# Substitutions in an antibody Fv directed at a Flavobacteriales four-helix bundle protein

The target is a four-helix bundle protein from Flavobacteriales: MIISVKLAPETLFLVHKVLLDEIQTKPADTRAKKALKSILIELFNVFVKKCISYGNSPNGRSRTVNLKYYQADKLCDILCSLLQSASFGMNEYNKLDMLKNELHQKLL

The starting Fv has heavy (HC) and light (LC) chains, each numbered sequentially: VH: EVQLQESGAELVRPGTSVKMSCKAAGYTFTNSYMGWVKQRPGHGLEWIGDINPGNGKINYNEKFKGKATLTADTSSSTAYMQLSSLTSEDSALYYCARRDFPLPIPYDYWGQGTLVTVSA VL: DIVMTQSPASLSASVGETVTITCRASENINKFLTWYQQKQGKSPQLLVYNANILAEGVPSRFSGSGSGTQFSLKINSLQPEDFGSYYCQHSLTLPFTFGTGTKLEIK

This is the structural model for those sequences.
């Protein structure tokens, strides 16, 4: 099952940064955490490919990101957690909150 | 063009503290981590830690907790590192380096280094 | 901490030769590996990121490869400006440890 979202460049790069920070700052010291981190790395690699593709042809247009159901679910969980605890500017917060809500609806 | 300009060399006494600076230009200072790296002859490069000036988050290598203190001033686009309780082991070249997007690059731009010499 | 081990520690080569430098990680780091070049008396410069992507302005005679725990930097047809030290670094999980370094000297 594929969940698709259409992201403006600013949101695409913002999500990429959020995922990279999660990978780099969250240790995985148990088998369960290692399994979750492997999904996070998979999800990040999807966004890396899109960011590289956009950088090769930066035209301001939105890109479609196709996520497996479990990847979309994980992204939704990460956004939910970060929007509660992290300090974002208003514009960044709104972009991430809109994406979180879109993912939540599509996962139902 | 990204530029990182570090403060000048320091000659200091054991047991004192030193504070060095890294002034950033050519990018949005609050959108990236600023990292700090130690280089001693024969010991290669050691990661000290980094700071995100946008949200104030700081990550330290456990080896340098209590030794290094990272701060940033967004109004001057300047990151700082203070080293405390200096010993001869702290004599080194210290680099600042930017960790930025869109790609998983730890450090794409580096300062010229601040030489710290701890001498009795 | 993830330990990064480079080999060889030093290498002598002539202009025009092809050399390969290796970097091993103590844990799987996927493609979260970066190569830096440091010329004598200069700061490190980004050379390769994400294991195999050349930084802007880096000549195509450089190439990076690998994933997981084994990585290589290959330099085809060495030029005089390529001599210096090379470091790998992982960026999977804090702390972002560096490799032990490889010094490339003119023969």
């Amino acid at each position: 099952m594929i969940i698709s979202v259409k992201l403006a460049p600013e949101t695409l790069f913002l999500v990429h940064k959020v995922l990279l920070d999660e990978i780099q700052t969250k240790p995985a010291d148990t088998r369960a955490k290692k399994a979750l981190k492997s999904i996070l790395i998979e999800l990040f690699n999807v966004f890396v490919k899109k960011c590289i593709s956009y950088g090769n042809s930066p035209n301001g247009r939105s890109r479609t990101v196709n996520l497996k159901y479990y990847q979309a679910d994980k992204l939704c969980d990460i956004l939910c957690s970060l929007l509660q605890s992290a300090s974002f500017g208003m514009n960044e917060y709104n972009k991430l909150d809109m994406l979180k809500n879109e993912l939540h609806q599509k996962l139902l | 063009e990204v530029q990182l300009q570090e403060s000048g060399a320091e000659l200091v006494r054991p047991g004192t503290s030193v504070k060095m600076s890294c002034k950033a230009a050519g990018y949005t200072f609050t959108n990236s981590y600023m990292g700090w790296v130690k280089q001693r002859p024969g010991h290669g490069l050691e990661w000290i830690g980094d700071i995100n000036p946008g949200n104030g988050k700081i990550n330290y290598n456990e080896k340098f907790k209590g030794k290094a203190t990272l701060t940033a001033d967004t109004s001057s686009s300047t990151a700082y590192m203070q080293l405390s309780s200096l010993t001869s082991e702290d004599s080194a070249l210290y680099y600042c380096a930017r960790r930025d997007f869109p790609l998983p690059i730890p450090y794409d731009y580096w300062g010229q280094g601040t030489l710290v010499t701890v001498s009795a | 901490d993830i330990v990064m081990t480079q080999s060889p520690a030093s290498l002598s080569a002539s202009v025009g030769e092809t050399v390969t430098i290796t970097c091993r990680a103590s844990e799987n780091i996927n493609k979260f590996l970066t190569w830096y070049q440091q010329k004598q008396g200069k700061s490190p410069q980004l050379l390769v990121y994400n294991a195999n992507i050349l930084a802007e302005g880096v000549p195509s005679r450089f190439s990076g490869s690998g994933s997981g725990t084994q990585f290589s930097l290959k330099i085809n047809s060495l030029q005089p400006e390529d001599f210096g030290s090379y470091y790998c670094q992982h960026s999977l999980t804090l702390p972002f440890t560096f490799g032990t370094g490889t010094k490339l000297e003119i023969k």

Every structure and binding outcome here is computed, and none is measured.

## Contacts along the target helix

In round 1, for LC phenylalanine 32 to tryptophan with LC serine 91 to threonine, predicted binding is lower. Originally, LC Phe32 rests against target Leu20, Ile23 and Phe44, and LC Ser91 makes a backbone hydrogen bond with target Gln24. The variant cannot be placed reliably, so the loss has no structural explanation.

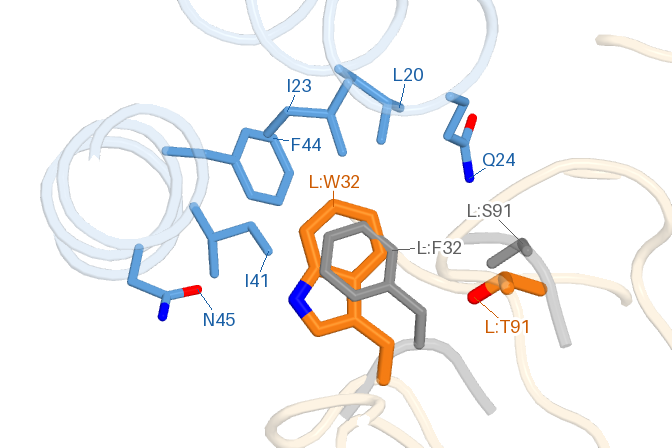
LC Phe32 to Trp and Ser91 to Thr near target Leu20, Ile23, Gln24 and Phe44, with old side chains gray, new ones orange and target residues blue. The close-ups each come from a single predicted structure, whose polar contacts are dashed; only those that persist from model to model count as bonds in the text.

In round 2, HC lysine 57 to threonine with LC phenylalanine 32 to serine leaves the modelled hold looser than the incumbent's, still the starting design. No dependable pose emerges. Threonine may be too short for the lysine's hydrogen bond to target Thr25, and serine offers little to the hydrophobic patch the phenylalanine covers.

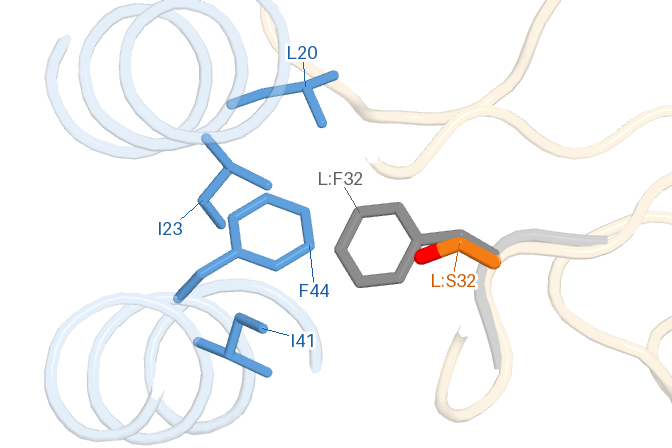
LC Phe32 to Ser, overlaid on the earlier pose, near target Leu20, Ile23 and Phe44.

Round 3, HC tyrosine 33 to phenylalanine with LC serine 91 to alanine, lowers predicted affinity. Each substitution removes a hydroxyl near a polar target residue, Asp21 and Gln24 respectively, but the variant's placement is too uncertain to show which matters.

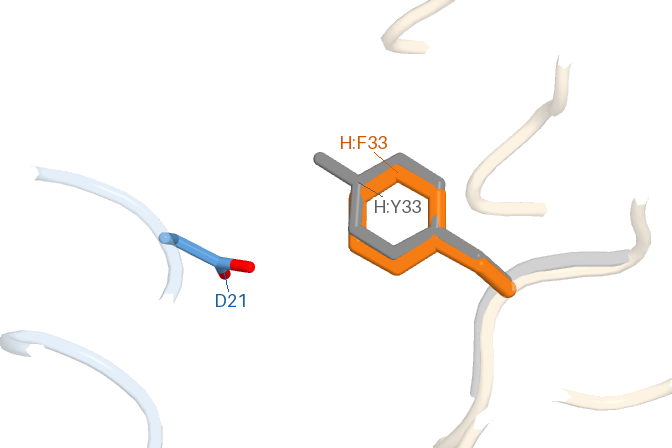
HC Tyr33 to Phe, overlaid on the earlier pose, beside target Asp21.

In round 4, grafting HC asparagine 52 to aspartate and LC phenylalanine 32 to tryptophan onto the incumbent greatly improves its predicted grip. Where the asparagine has no stable contact, HC Asp52 forms a salt bridge with target Lys17. The larger ring of LC Trp32 keeps the hydrophobic patch and also reaches target Gln24 and Ile41. HC Pro102 gains contact with target Cys51, while hydrogen bonds from HC Asn31 and Lys57 to target Lys17 and Thr25 disappear. Charge pairing and greater burial could both contribute, and both substitutions are carried forward.

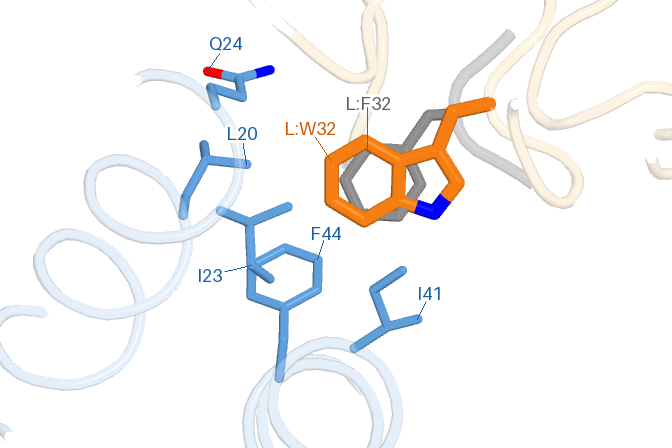
LC Phe32 to Trp among target Leu20, Ile23, Gln24, Ile41 and Phe44.

## The CDR3 loops and HC position 52

Round 5, LC serine 91 to threonine with LC leucine 92 to proline, is a large predicted loss for binding. The leucine only grazes target Ile23, Gln24 and Ile41, but proline constrains the backbone and might disturb the neighbouring hydrogen bond to Gln24. No reliable pose is available to confirm this.

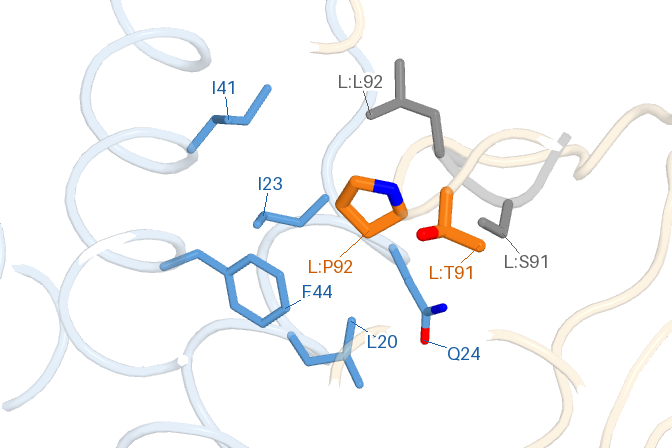
LC Ser91 to Thr and Leu92 to Pro near target Ile23, Gln24 and Ile41.

In round 6, for HC aspartate 52 to asparagine with HC proline 102 to phenylalanine, computed binding is far lower. The salt bridge to target Lys17 disappears, as does one between HC Lys57 and target Asp21. HC Phe102 touches target His16, Val48 and Ile52 but gives up the proline's contacts with Phe13 and Cys51 and its backbone hydrogen bond to His16. Either change could be responsible.

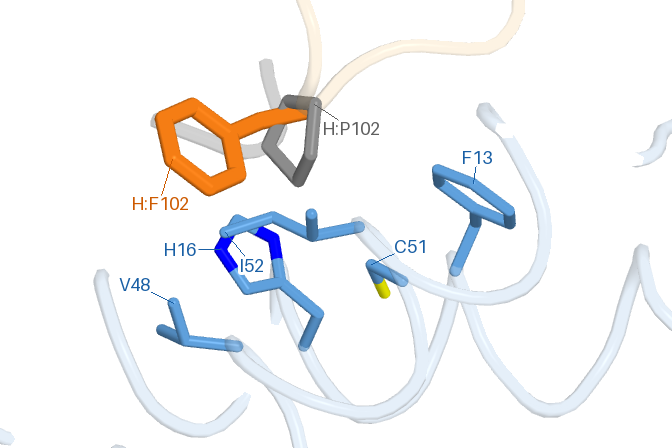
HC Pro102 to Phe near target Phe13, His16, Val48, Cys51 and Ile52.

In round 7, HC aspartate 52 to asparagine with LC leucine 92 to phenylalanine leaves the predicted hold much looser, and the pose unresolved. Both variants that give up the charge facing target Lys17 fare badly, which suggests that it matters, although each carries a second substitution.

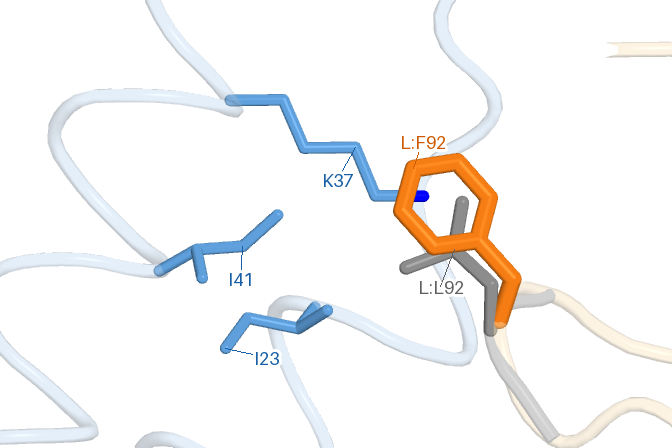
LC Leu92 to Phe near target Ile23, Lys37 and Ile41.

## The light-chain loops

Round 8, LC leucine 92 to isoleucine with LC phenylalanine 96 to aspartate, sharply lowers predicted affinity. In the incumbent, LC Phe96 lies against target Gln24, and a small carboxylate is probably a poor replacement for that ring. The variant has no trustworthy pose, and the isoleucine may share the blame.

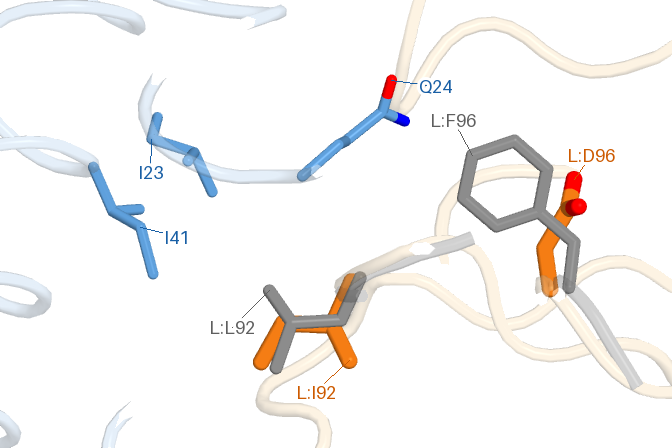
LC Leu92 to Ile and Phe96 to Asp, overlaid on the earlier pose, near target Ile23, Gln24 and Ile41.

In round 9, grafting LC leucine 94 to lysine and LC phenylalanine 96 to lysine onto the incumbent loosens its modelled grip. The original pair engages target Gln24 and Thr25. The variant docks differently, with LC Lys94 and Lys96 hydrogen bonding to target Tyr93 and Gln84 respectively, which suggests that two positive charges suit the original site poorly.

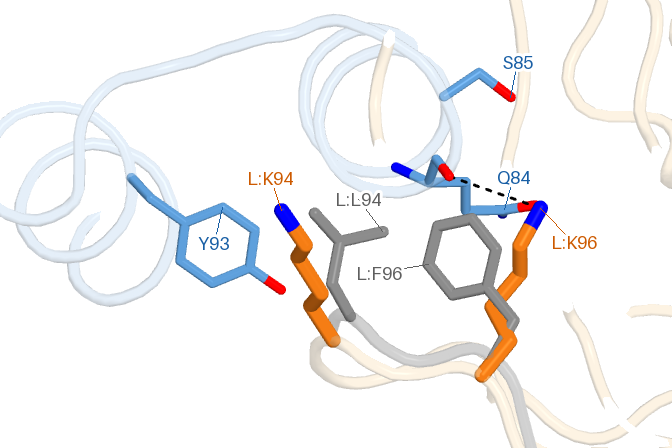
LC Leu94 to Lys and Phe96 to Lys, with the old binder overlaid on the new pose, near target Gln84, Ser85 and Tyr93.

Round 10, LC leucine 94 to methionine with LC phenylalanine 96 to tryptophan, makes little predicted difference to binding. LC Met94 keeps the main-chain hydrogen bond with target Gln24, its packing shifting from Thr25 to Gln24, and LC Trp96 still covers Gln24. Preserving hydrophobic and aromatic character seems sufficient here, but the incumbent stands.

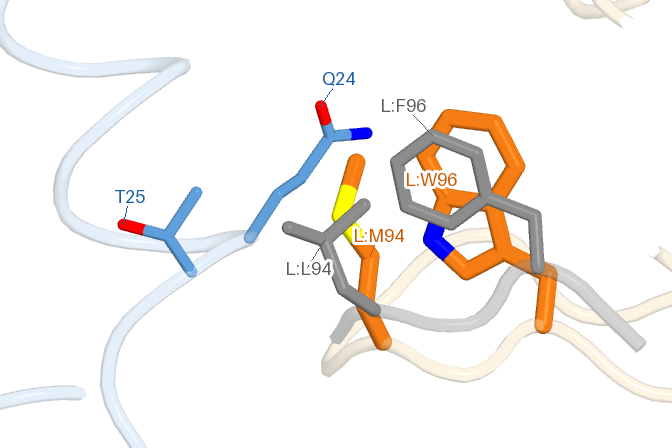
LC Leu94 to Met and Phe96 to Trp beside target Gln24 and Thr25.

In round 11, for LC asparagine 30 to threonine with LC phenylalanine 96 to tryptophan, predicted binding is much lower, with no credible pose. Since round 10 tolerates the tryptophan, suspicion falls on the threonine, whose branched side chain may fit target Ile41 less well than asparagine does.

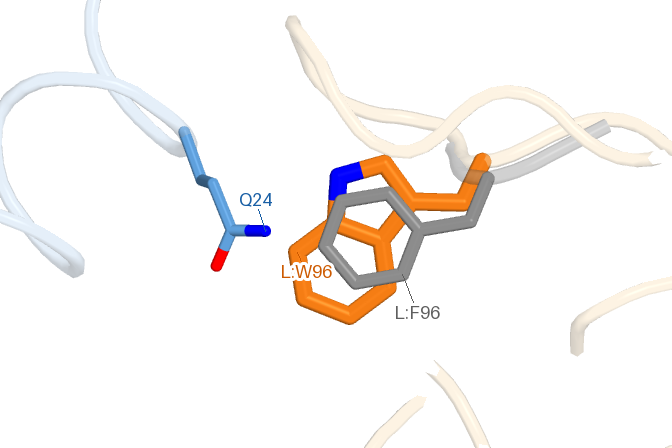
LC Phe96 to Trp beside target Gln24.

In round 12, LC asparagine 52 to aspartate with LC threonine 93 to leucine leaves the predicted hold tighter. LC position 52 makes no lasting contact in either form. LC Leu93 trades the threonine's hydrogen bond to target Lys37 for nonpolar contact with loop residue Pro27 and with Thr25, which LC Leu94 releases. This is the likelier source of the gain, though it is not isolated, and both substitutions join the incumbent.

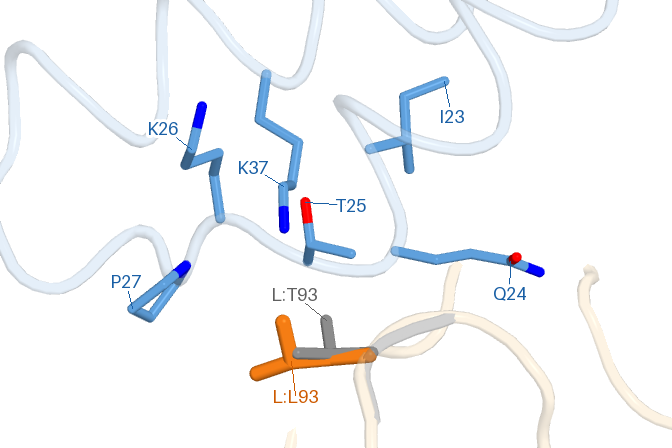
LC Thr93 to Leu near target Thr25, Pro27 and Lys37.

## The CDR1 and CDR3 loops of both chains

Round 13, HC tyrosine 33 to asparagine with LC asparagine 30 to methionine, lowers computed affinity. The tyrosine now lies along target Lys17 and hydrogen bonds to Asp21, whereas the shorter asparagine holds neither. LC Met30 preserves contact with target Ile41, though LC Trp32 loses Gln24. The missing tyrosine is the more plausible cause.

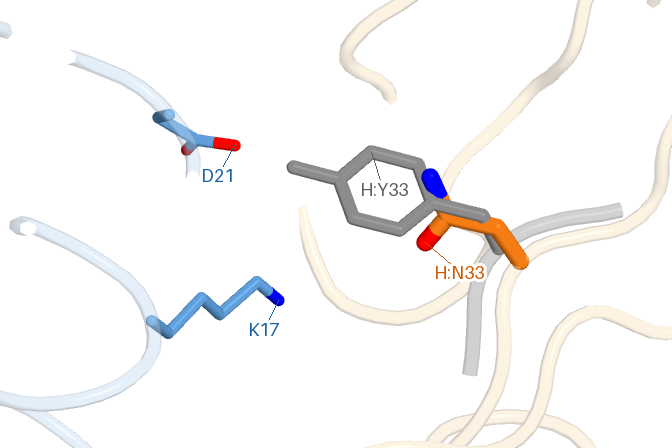
HC Tyr33 to Asn near target Lys17 and Asp21.

In round 14, grafting HC phenylalanine 101 to glutamate and LC tryptophan 32 to methionine onto the incumbent greatly loosens its predicted grip. Two rings go at once, one against target His16 and one across Leu20, Ile23, Gln24 and Phe44. Lost packing is a reasonable inference, but the variant's position is indeterminate.

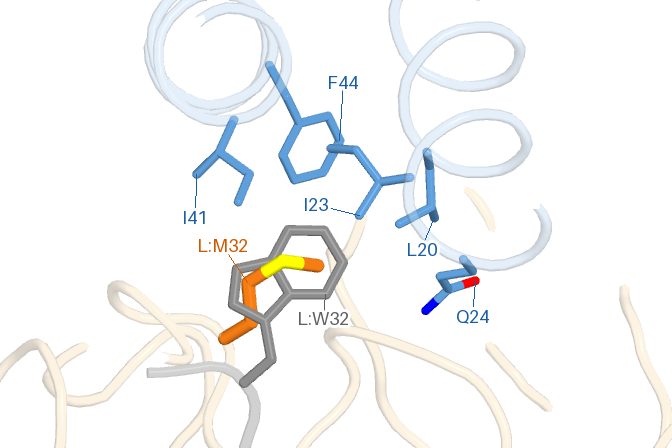
LC Trp32 to Met near target Leu20, Ile23, Gln24 and Phe44.

Round 15, HC proline 102 to leucine with LC serine 91 to threonine, is a predicted gain for binding. HC Leu102 keeps contact with target Cys51, and the backbone hydrogen bond to His16 passes to HC Phe101. HC Pro104 gains target Leu20 and LC Leu94 regains Thr25, while HC positions 102 and 103 release Ile52. Removing the proline may let the loop settle differently. LC Thr91 retains the bond to target Gln24, and its presence here shows that the losses in rounds 1 and 5 do not rule it out. Both substitutions are kept.

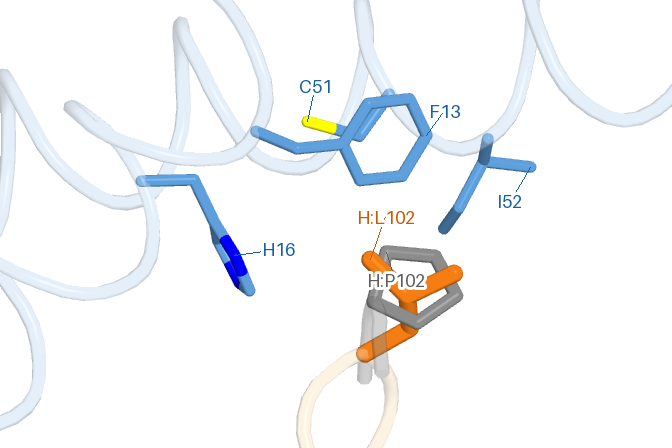
HC Pro102 to Leu near target Phe13, His16, Cys51 and Ile52.

In round 16, for HC tyrosine 33 to arginine with LC leucine 93 to alanine, predicted binding is far lower. Despite its complementary charge, HC Arg33 only brushes target Asp21 and loses the tyrosine's contact with Lys17. LC Ala93 appears too small to cover target Thr25, Lys26 and Pro27. HC Leu102 and Pro104 also lose target Cys51 and Leu20.

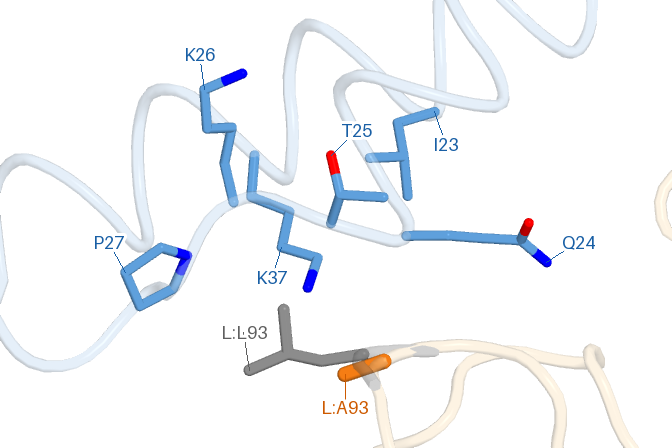
LC Leu93 to Ala near target Thr25, Lys26 and Pro27.

## The interface as a whole

The best design, from round 15, carries HC Asp52 and Leu102 with LC Trp32, Asp52, Thr91 and Leu93. It is confidently placed and predicted to bind far better than the start: VH: EVQLQESGAELVRPGTSVKMSCKAAGYTFTNSYMGWVKQRPGHGLEWIGDIDPGNGKINYNEKFKGKATLTADTSSSTAYMQLSSLTSEDSALYYCARRDFLLPIPYDYWGQGTLVTVSA VL: DIVMTQSPASLSASVGETVTITCRASENINKWLTWYQQKQGKSPQLLVYNADILAEGVPSRFSGSGSGTQFSLKINSLQPEDFGSYYCQHTLLLPFTFGTGTKLEIK

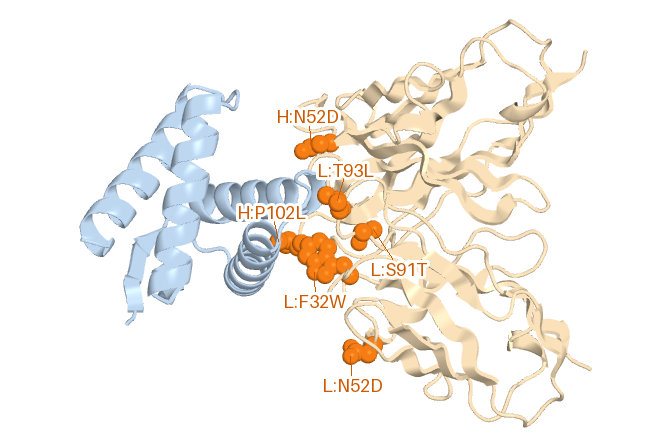
The final complex, with the target pale blue, the binder pale orange and side chains differing from the start as orange spheres.

The predictions favor an acidic residue at HC 52 opposite target Lys17, and a tyrosine at HC 33 spanning Lys17 and Asp21. They favor a large aromatic at LC 32 over target Leu20, Ile23 and Phe44. Target Gln24 is the hub, hydrogen bonded by HC Arg99 and through backbone bonds with LC 91 and 94, and best covered by an aromatic at LC 96. Leucine suits LC 93, against target Thr25 to Pro27, and HC 102, against Cys51, with HC Phe101 alongside at His16 and Lys17.

The predictions disfavor variants that remove these rings, neutralize HC Asp52, shrink LC Leu93 or introduce charge at LC 94 and 96, and no variant replacing LC Leu92 fares well. Because every substitution is tested in a pair, these preferences remain inferences, and a residue present in one predicted loss may still serve in another combination.